Reading a nanobody interface with SinR, mutation by mutation

The starting design is a nanobody modelled against SinR, a helix-turn-helix transcriptional regulator from Bacillota. It meets the target with both its CDR3 loop and the framework surface beside it.

Target sequence: MGLKLKLKRIEKGFKQCELAEKIGVSRYSLSALERGKVKNPNLEVIKKISEILETPVQELFFNDNE

Starting nanobody: QVQLQESGGGLVQPGGSLRLSCAASGYTSDDYQDNWVRQAPGEGREWVSGISGISGTIYYADSVKGRFTIARDNVKNTLYLLMDSLKSDDTAVYYCARLVRDMARNRIYPYWGQGTQVTVSS

Co-folded model of the target and the binder:
């Protein structure tokens, strides 16, 4: 999970801090997700991101920076 | 627990077709999604298509809509990708991958096959 997450956040008009607040994580945690540093993300976090960004979980998960 | 093995890759001309298969053995919970993911040389991984294990809901990336068809045979425990109208930029290693939702750990876990090469060249 990484680049697609970042692109979808920007497409929907969220700053990192705004999306982080909506999903209930720190900005640093969201930054780690966007950079592909988290391999086994929290289930509730990825579900919230999928709902807010209107993007399938698998599309967010597998389009990784690496 | 689950082991995935792809087959059916090969060399094909532009405009051609291929059918990829992914045989699954072993066990995971029913709360999973099966996926095709590809990686071209020197590039990151790109999700191609997915199908939910319980609902059967199907998803495609925009880059393959109308050309690729995902299917799953639950009796054979086999995932398929039918690829039509192949282009040179479809050249990649194609992996099957299963995302399993682990409710006890509140995590998603990927299980990966070893990949099958698809080459589209004149």
């Amino acid at each position: 999970m990484g680049l697609k997450l970042k692109l979808k956040r920007i497409e929907k008009g969220f700053k990192q801090c705004e999306l982080a607040e909506k999903i209930g994580v720190s900005r640093y945690s969201l930054s780690a997700l966007e950079r592909g540093k988290v391999k086994n993300p929290n289930l509730e976090v990825i579900k919230k991101i999928s709902e807010i960004l209107e993007t399938p979980v698998q599309e967010l998960f597998f389009n990784d920076n690496e | 627990q689950v082991q995935l093995q792809e087959s059916g890759g090969g060399l094909v001309q532009p405009g051609g077709s291929l059918r990829l298969s992914c045989a699954a053995s072993g066990y995971t919970s029913d709360d999973y999604q099966d996926n095709w993911v590809r990686q071209a040389p020197g590039e990151g991984r790109e999700w191609v298509s997915g199908i939910s294990g319980i609902s059967g809901t199907i998803y495609y990336a925009d880059s393959v809509k109308g050309r690729f068809t995902i299917a799953r045979d639950n009796v054979k425990n086999t995932l398929y990708l039918l690829m039509d109208s192949l282009k040179s930029d479809d050249t990649a290693v194609y992996y099957c991958a299963r995302l399993v939702r682990d409710m006890a750990r509140n995590r998603i876990y990927p299980y990966w096959g070893q990949g099958t090469q698809v080459t589209v060249s004149s």

All structures and effects on binding here are computed, not measured, and may be mistaken. Residues are numbered sequentially along each chain, not by an antibody scheme.

The interface centers on the target's Phe62, a helix residue surrounded by the binder's Asn35, Val37, Trp47, Ala97, Leu99 and Trp112. CDR3 also covers the neighboring target Phe61 and runs along target Asn40 to Leu43, forming backbone hydrogen bonds. Each step mutates the best binder so far, called the reference.

Step 1. Asn35→Glu is predicted to diminish binding sharply. This CDR1 asparagine rests against the target's Phe62, and with glutamate there the complex cannot be modelled reliably. Burying a negative charge beside a nonpolar ring is the likely cost. The starting design remains the reference.

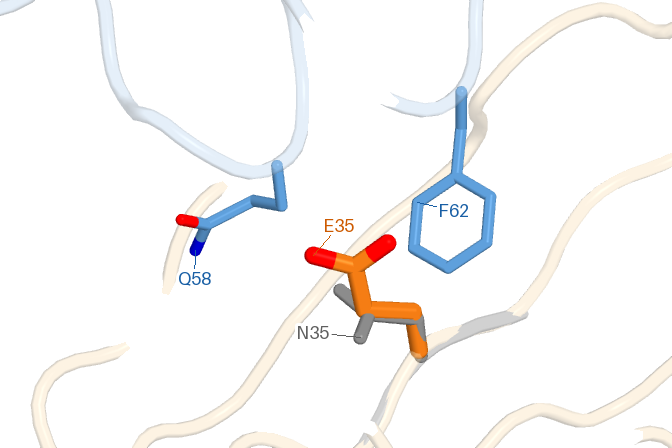
Asn35→Glu overlaid on the reference pose, with the old side chain in gray, the new one in orange and target Gln58 and Phe62 in blue. Here and below, any dashes link polar atoms that lie close in one sampled model; the text follows the consensus of the predictions, so the two can differ.

Step 2. Asn106→Tyr leaves predicted affinity about level and is not kept. Either residue makes a backbone-to-backbone hydrogen bond with target Leu43, which may explain why the side chain matters little. A backbone hydrogen bond from binder Ile108 to target Asn40 disappears without evident cost.

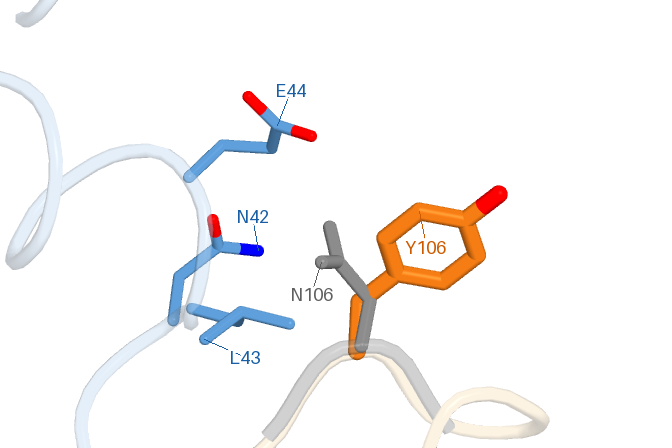
Asn106→Tyr beside target Asn42, Leu43 and Glu44.

Step 3. Leu99→Asn brings a large predicted loss. The CDR3 leucine lies against target Gln58, Phe61 and Phe62, while the variant has no dependable placement. A polar amide is probably a poor substitute for a hydrocarbon side chain against these aromatic rings.

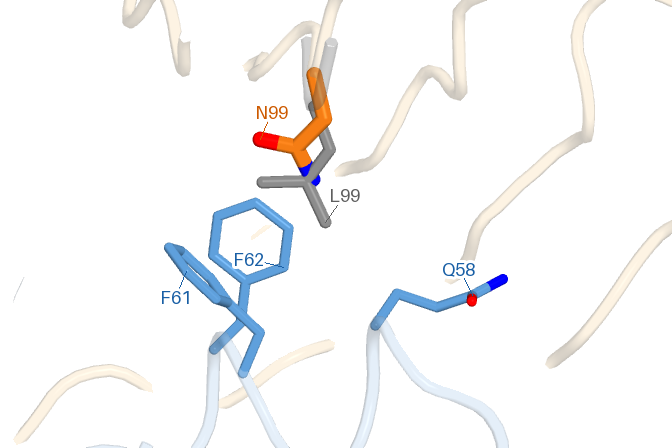
Leu99→Asn overlaid on the reference pose, with target Gln58, Phe61 and Phe62.

Step 4. Tyr109→His is predicted to boost binding and becomes the reference. Tyrosine simply leans on the target's loop residue Asn40. Histidine keeps that contact and adds a hydrogen bond to it, so a smaller ring with polar nitrogens may suit this amide better.

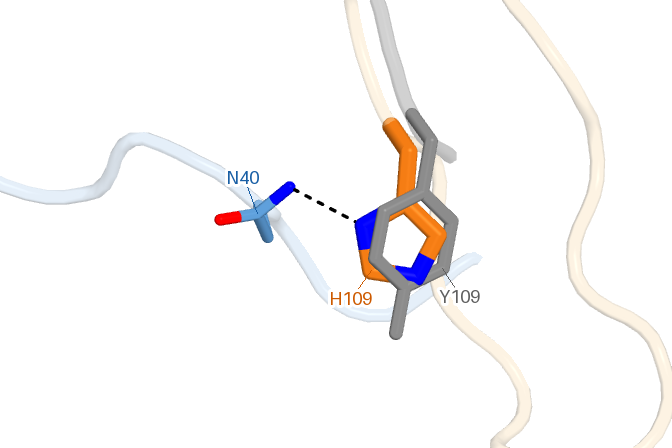
Tyr109→His next to target Asn40.

Step 5. Tyr59→Gly + Arg107→Lys + Ile108→Phe is strongly disfavored by the calculation. In the reference, Tyr59 grazes target Gln58, Arg107 hydrogen-bonds to the backbone of target Asn40, and Ile108 combines backbone bonds with nonpolar contact to target Leu43 and Ile46. No convincing complex emerges for the variant, and the blame cannot be assigned to one mutation.

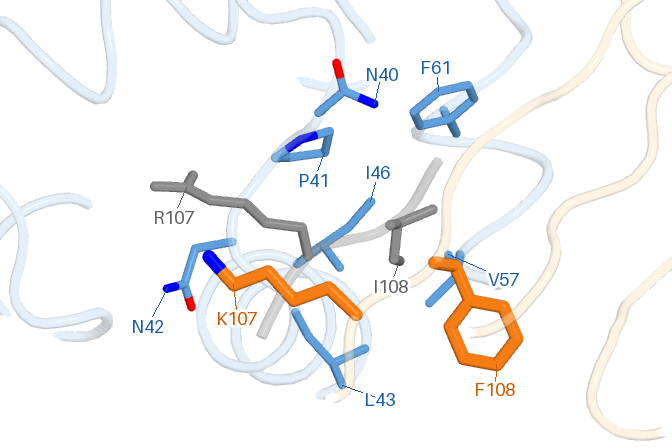
Ile108→Phe and Arg107→Lys overlaid on the reference pose, near target Asn40, Pro41, Leu43 and Ile46.

Step 6. With Tyr59→Ala, predicted affinity falls steeply. The binder can no longer be placed with confidence, although this CDR2 tyrosine only brushes target Gln58 in the reference. So light a contact does not explain the loss.

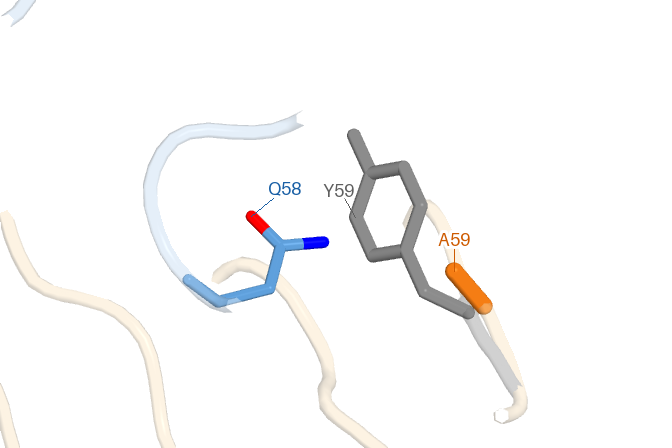
Tyr59→Ala overlaid on the reference pose, by target Gln58.

Step 7. Ala97→Phe + Leu99→Met + Asn106→Thr is far inferior by the score. Ala97 and Leu99 both touch target Phe62, with Leu99 also reaching Phe61, while Asn106 bonds to the backbone of target Leu43. The variant yields no trustworthy pose. A phenyl ring may overcrowd the alanine's space, but this step does not isolate that effect.

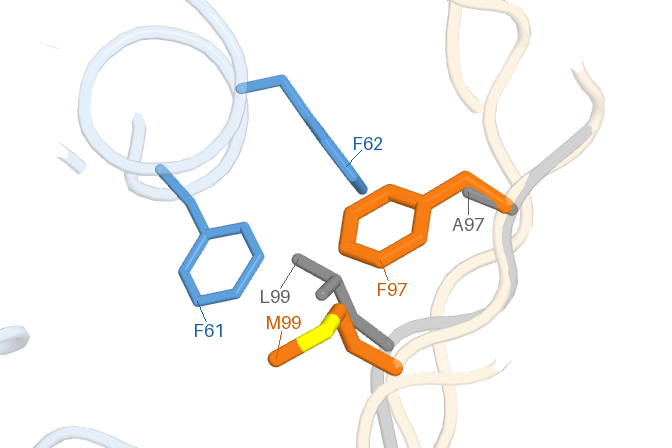
Leu99→Met and Ala97→Phe overlaid on the reference pose, with target Phe61 and Phe62.

Step 8. Ile108→Trp makes little difference to predicted binding, so the reference stands. Tryptophan stays against target Leu43 and reaches Val57 and Phe61, but gives up target Ile46 and the backbone bond with Pro41. Among other shifts, binder Asn106 gains a hydrogen bond to target Glu44 and binder His109 loses its bond to target Asn40. The gains and losses appear to cancel.

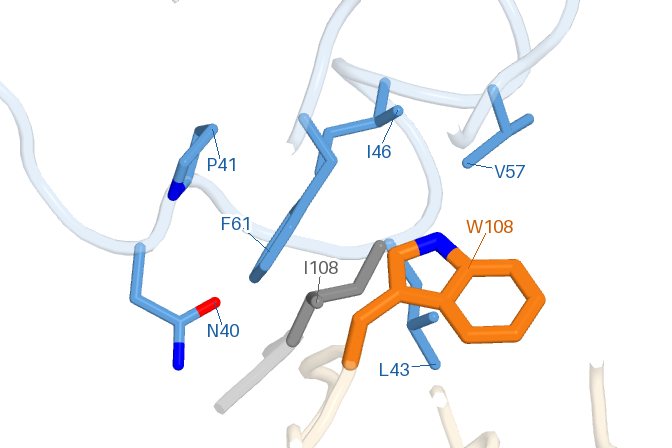
Ile108→Trp among target Pro41, Leu43, Ile46, Val57 and Phe61.

Step 9. Gln33→Leu + Arg101→Tyr + Met103→Val gives a predicted gain, and all three mutations carry forward. Where glutamine only skims target Gln58, Leu33 settles against both Val57 and Gln58. Tyr101 keeps arginine's contact with target Leu43 without the positive charge, while Val103 largely withdraws from that leucine. A less polar surface plausibly helps, even though binder Ile108 and His109 lose hydrogen bonds to target Pro41 and Asn40, respectively. No single mutation can take the credit here.

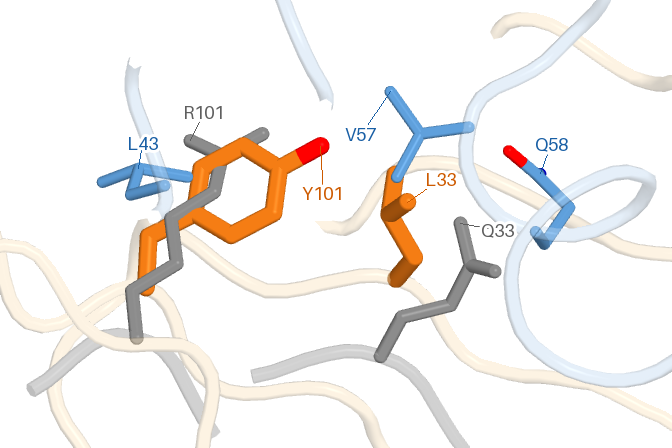
Gln33→Leu and Arg101→Tyr with target Leu43, Val57 and Gln58.

Step 10. Tyr59→Leu is predicted to diminish binding greatly. In the current reference the tyrosine rests on target Pro56. The variant docks differently, putting Leu59 against target Leu43, Glu44 and Lys47. Hydrophobic character alone seems insufficient at this position to preserve the original arrangement.

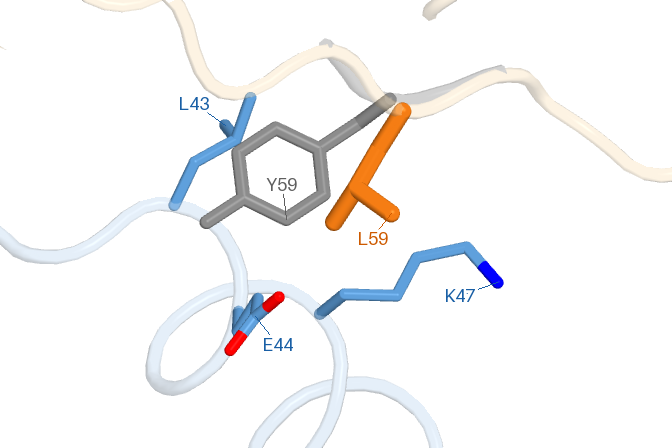
Tyr59→Leu with the earlier binder overlaid on the variant's pose, beside target Leu43, Glu44 and Lys47.

Step 11. Pro110→Ala is favored by the calculation and joins the reference. Proline contacts target Phe61, whereas alanine contacts both Phe61 and Phe62. Nearby, binder Ile108 regains its backbone bond with target Pro41 and nestles against that residue, though binder Leu33 loses target Val57. Removing proline's rigid ring may let CDR3 fit more closely.

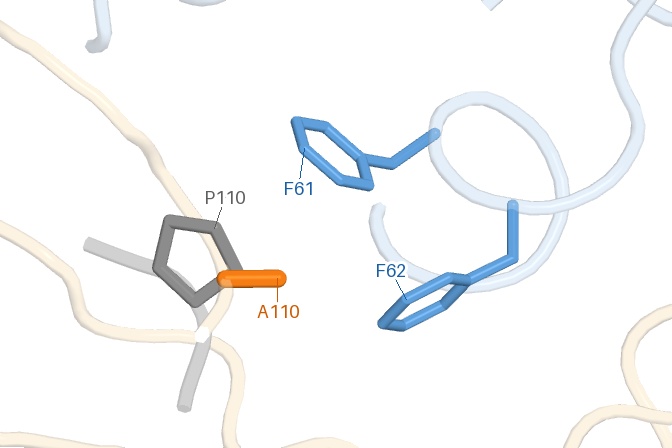
Pro110→Ala beside target Phe61 and Phe62.

Step 12. Leu99→Trp + Ile108→Gln + His109→Tyr produces a large predicted loss, with no reliable model of the complex. In the reference, Leu99 covers target Phe61 and Phe62, Ile108 sits among target Pro41, Leu43, Ile46 and Phe61, and His109 makes only glancing contact. Excess bulk at 99 or a polar amide at 108 could each disturb this nonpolar surface, but the effects cannot be separated.

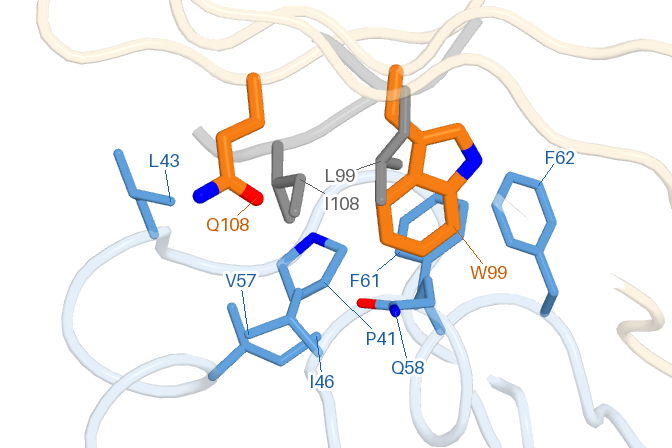
Ile108→Gln and Leu99→Trp overlaid on the reference pose, near target Leu43, Ile46, Phe61 and Phe62.

Step 13. With Tyr101→Lys + Val103→Tyr + His109→Ile, predicted affinity falls sharply. Lys101 and Tyr103 both lie against target Leu43, and Ile109 hardly reaches target Asn40. Elsewhere, the losses include a salt bridge from binder Arg45 to target Asp64 and a hydrogen bond from binder Asn106 to the backbone of target Glu44. Those changes, or the return of positive charge at 101, may contribute.

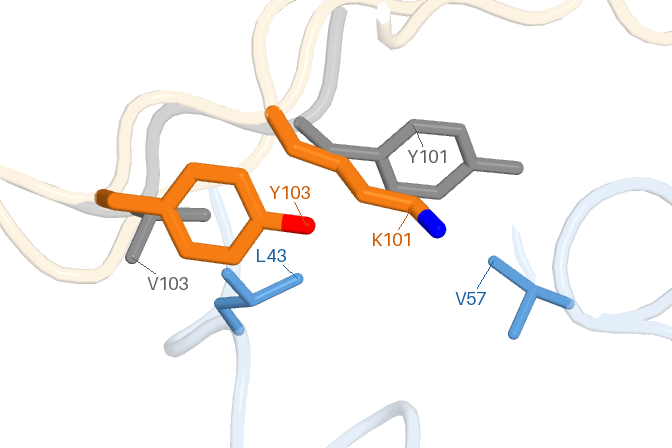
Tyr101→Lys and Val103→Tyr with target Leu43 and Val57.

Step 14. The calculation heavily disfavors Ala97→Tyr + Tyr101→Met + Arg107→Trp. The original residues meet target Phe62, Leu43 and the Asn40 to Asn42 loop, respectively, and the variant's position is too uncertain to assign new contacts. Crowding at 97 is again a suspect, as is replacing the arginine that hydrogen-bonds to target Asn42.

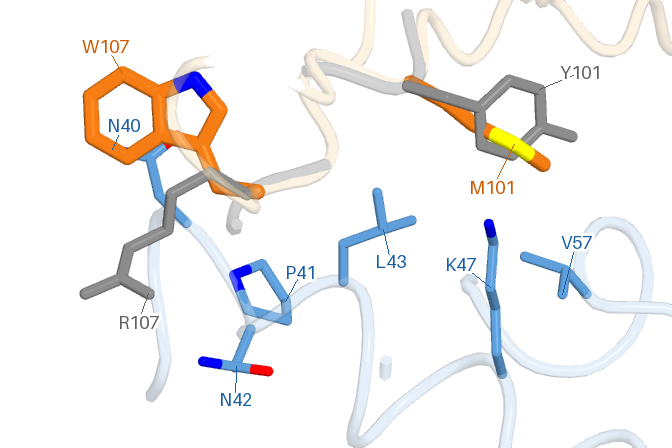
Arg107→Trp and Tyr101→Met near target Asn40, Asn42, Leu43 and Lys47.

Step 15. Tyr101→Arg is far inferior to the reference by the score. Both side chains touch target Leu43, although with arginine the binder's Leu33 slips off target Gln58. This lone reversal shows that Tyr101 matters to the prediction in the current design. An uncharged ring probably suits the leucine better, and repulsion may play a part, since Arg101 lies near the target's positive Lys47 in the starting model.

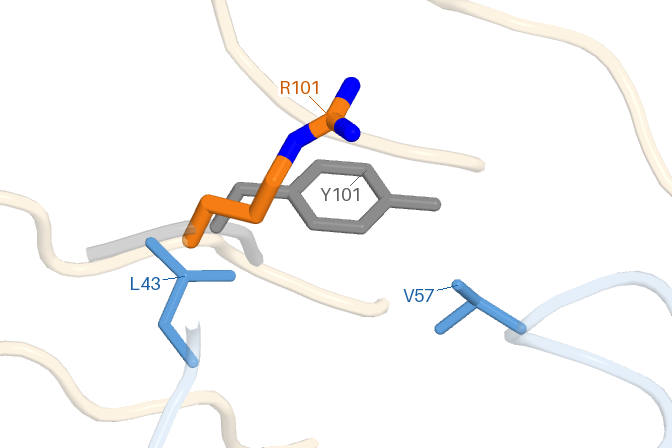
Tyr101→Arg with target Leu43 and Val57.

Step 16. Ile108→Val is roughly neutral in the calculation and is not adopted. Valine retains the backbone bond with target Pro41 and the contacts with Leu43 and Phe61, but no longer reaches Ile46. Binder Tyr101 picks up target Val57 as binder Leu33 loses target Gln58. Together with the tryptophan variant, this suggests that position 108 accepts nonpolar side chains of quite different sizes.

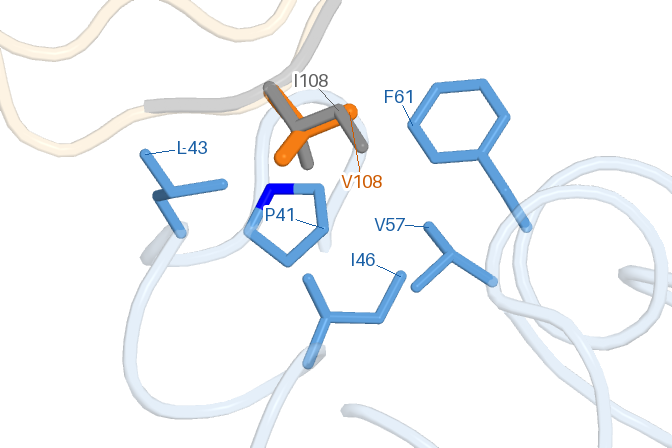
Ile108→Val among target Pro41, Leu43, Ile46, Val57 and Phe61.

Step 17. Ala97→Met is predicted to diminish binding severely. Alanine's methyl group sits directly against target Phe62, and methionine leaves the binder without a credible pose. There is probably no room for a longer side chain, a reading that also fits the combinations containing phenylalanine or tyrosine here.

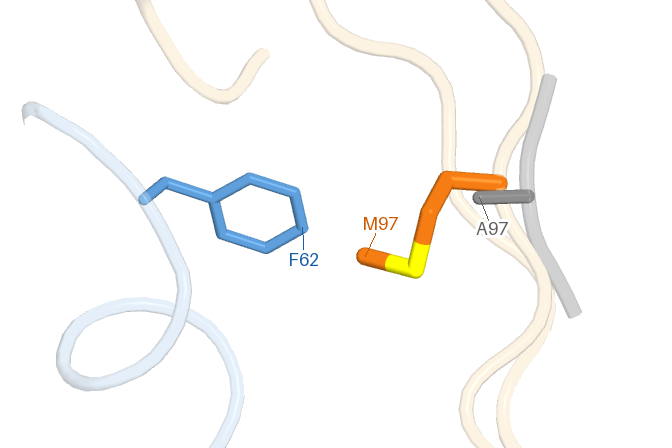
Ala97→Met overlaid on the reference pose, beside target Phe62.

Step 18. Arg107→Lys is a predicted loss and is not kept. Lysine preserves the contact with target Asn40 and the hydrogen bond to Asn42, and even adds a bond to the Asn40 backbone. Binder Leu33 loses target Gln58, but that also happens without penalty in step 16, so the contacts offer no clear explanation.

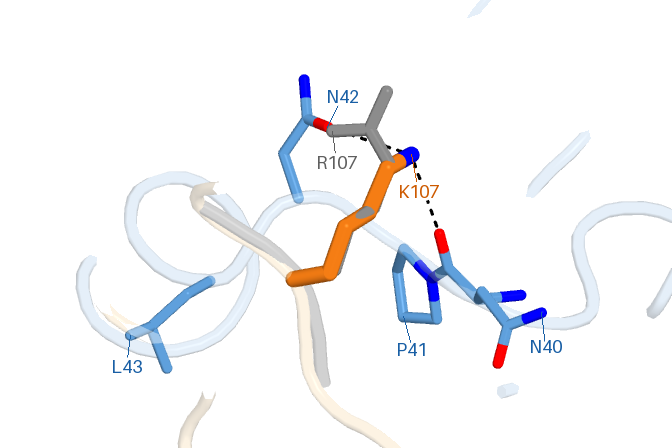
Arg107→Lys along target Asn40, Pro41, Asn42 and Leu43.

The best design overall is the reference from step 11, carrying Gln33→Leu + Arg101→Tyr + Met103→Val + Tyr109→His + Pro110→Ala. It is far superior to the start by the score, although its interface is modelled with only moderate confidence.

Final nanobody: QVQLQESGGGLVQPGGSLRLSCAASGYTSDDYLDNWVRQAPGEGREWVSGISGISGTIYYADSVKGRFTIARDNVKNTLYLLMDSLKSDDTAVYYCARLVYDVARNRIHAYWGQGTQVTVSS

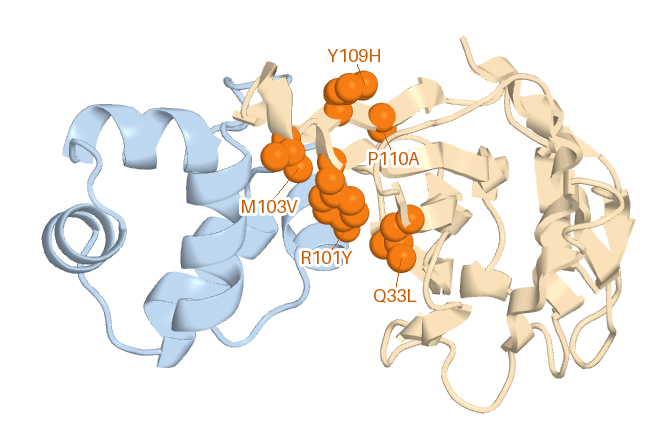
The whole final complex, with the target in pale blue, the binder in pale orange and the side chains that differ from the start as orange spheres.

For this target, the predictions favor a snug, uncharged pocket around its Phe62. Binder Asn35, Val37, Trp47 and Trp112 line that pocket, along with a small alanine at 97 and a leucine at 99. At binder position 110, alanine is preferred to proline and touches both target Phe61 and Phe62.

Around target Leu43, the calculation favors tyrosine at binder position 101 and accepts isoleucine, valine or tryptophan at 108, while the backbone of binder residues 106 and 108 supplies hydrogen bonds. Beside target Asn40, arginine is preferred to lysine at 107 and histidine to tyrosine at 109, although the histidine's hydrogen bond does not persist in the final model. There, binder Arg45 also forms a salt bridge with target Asp64.

The predictions argue against giving the binder a negative charge at 35, bulk at 97, a polar side chain at 99 or a positive charge at 101. They also favor leaving its Tyr59 alone: that residue's contacts look minor, yet every replacement tried comes with a large predicted loss.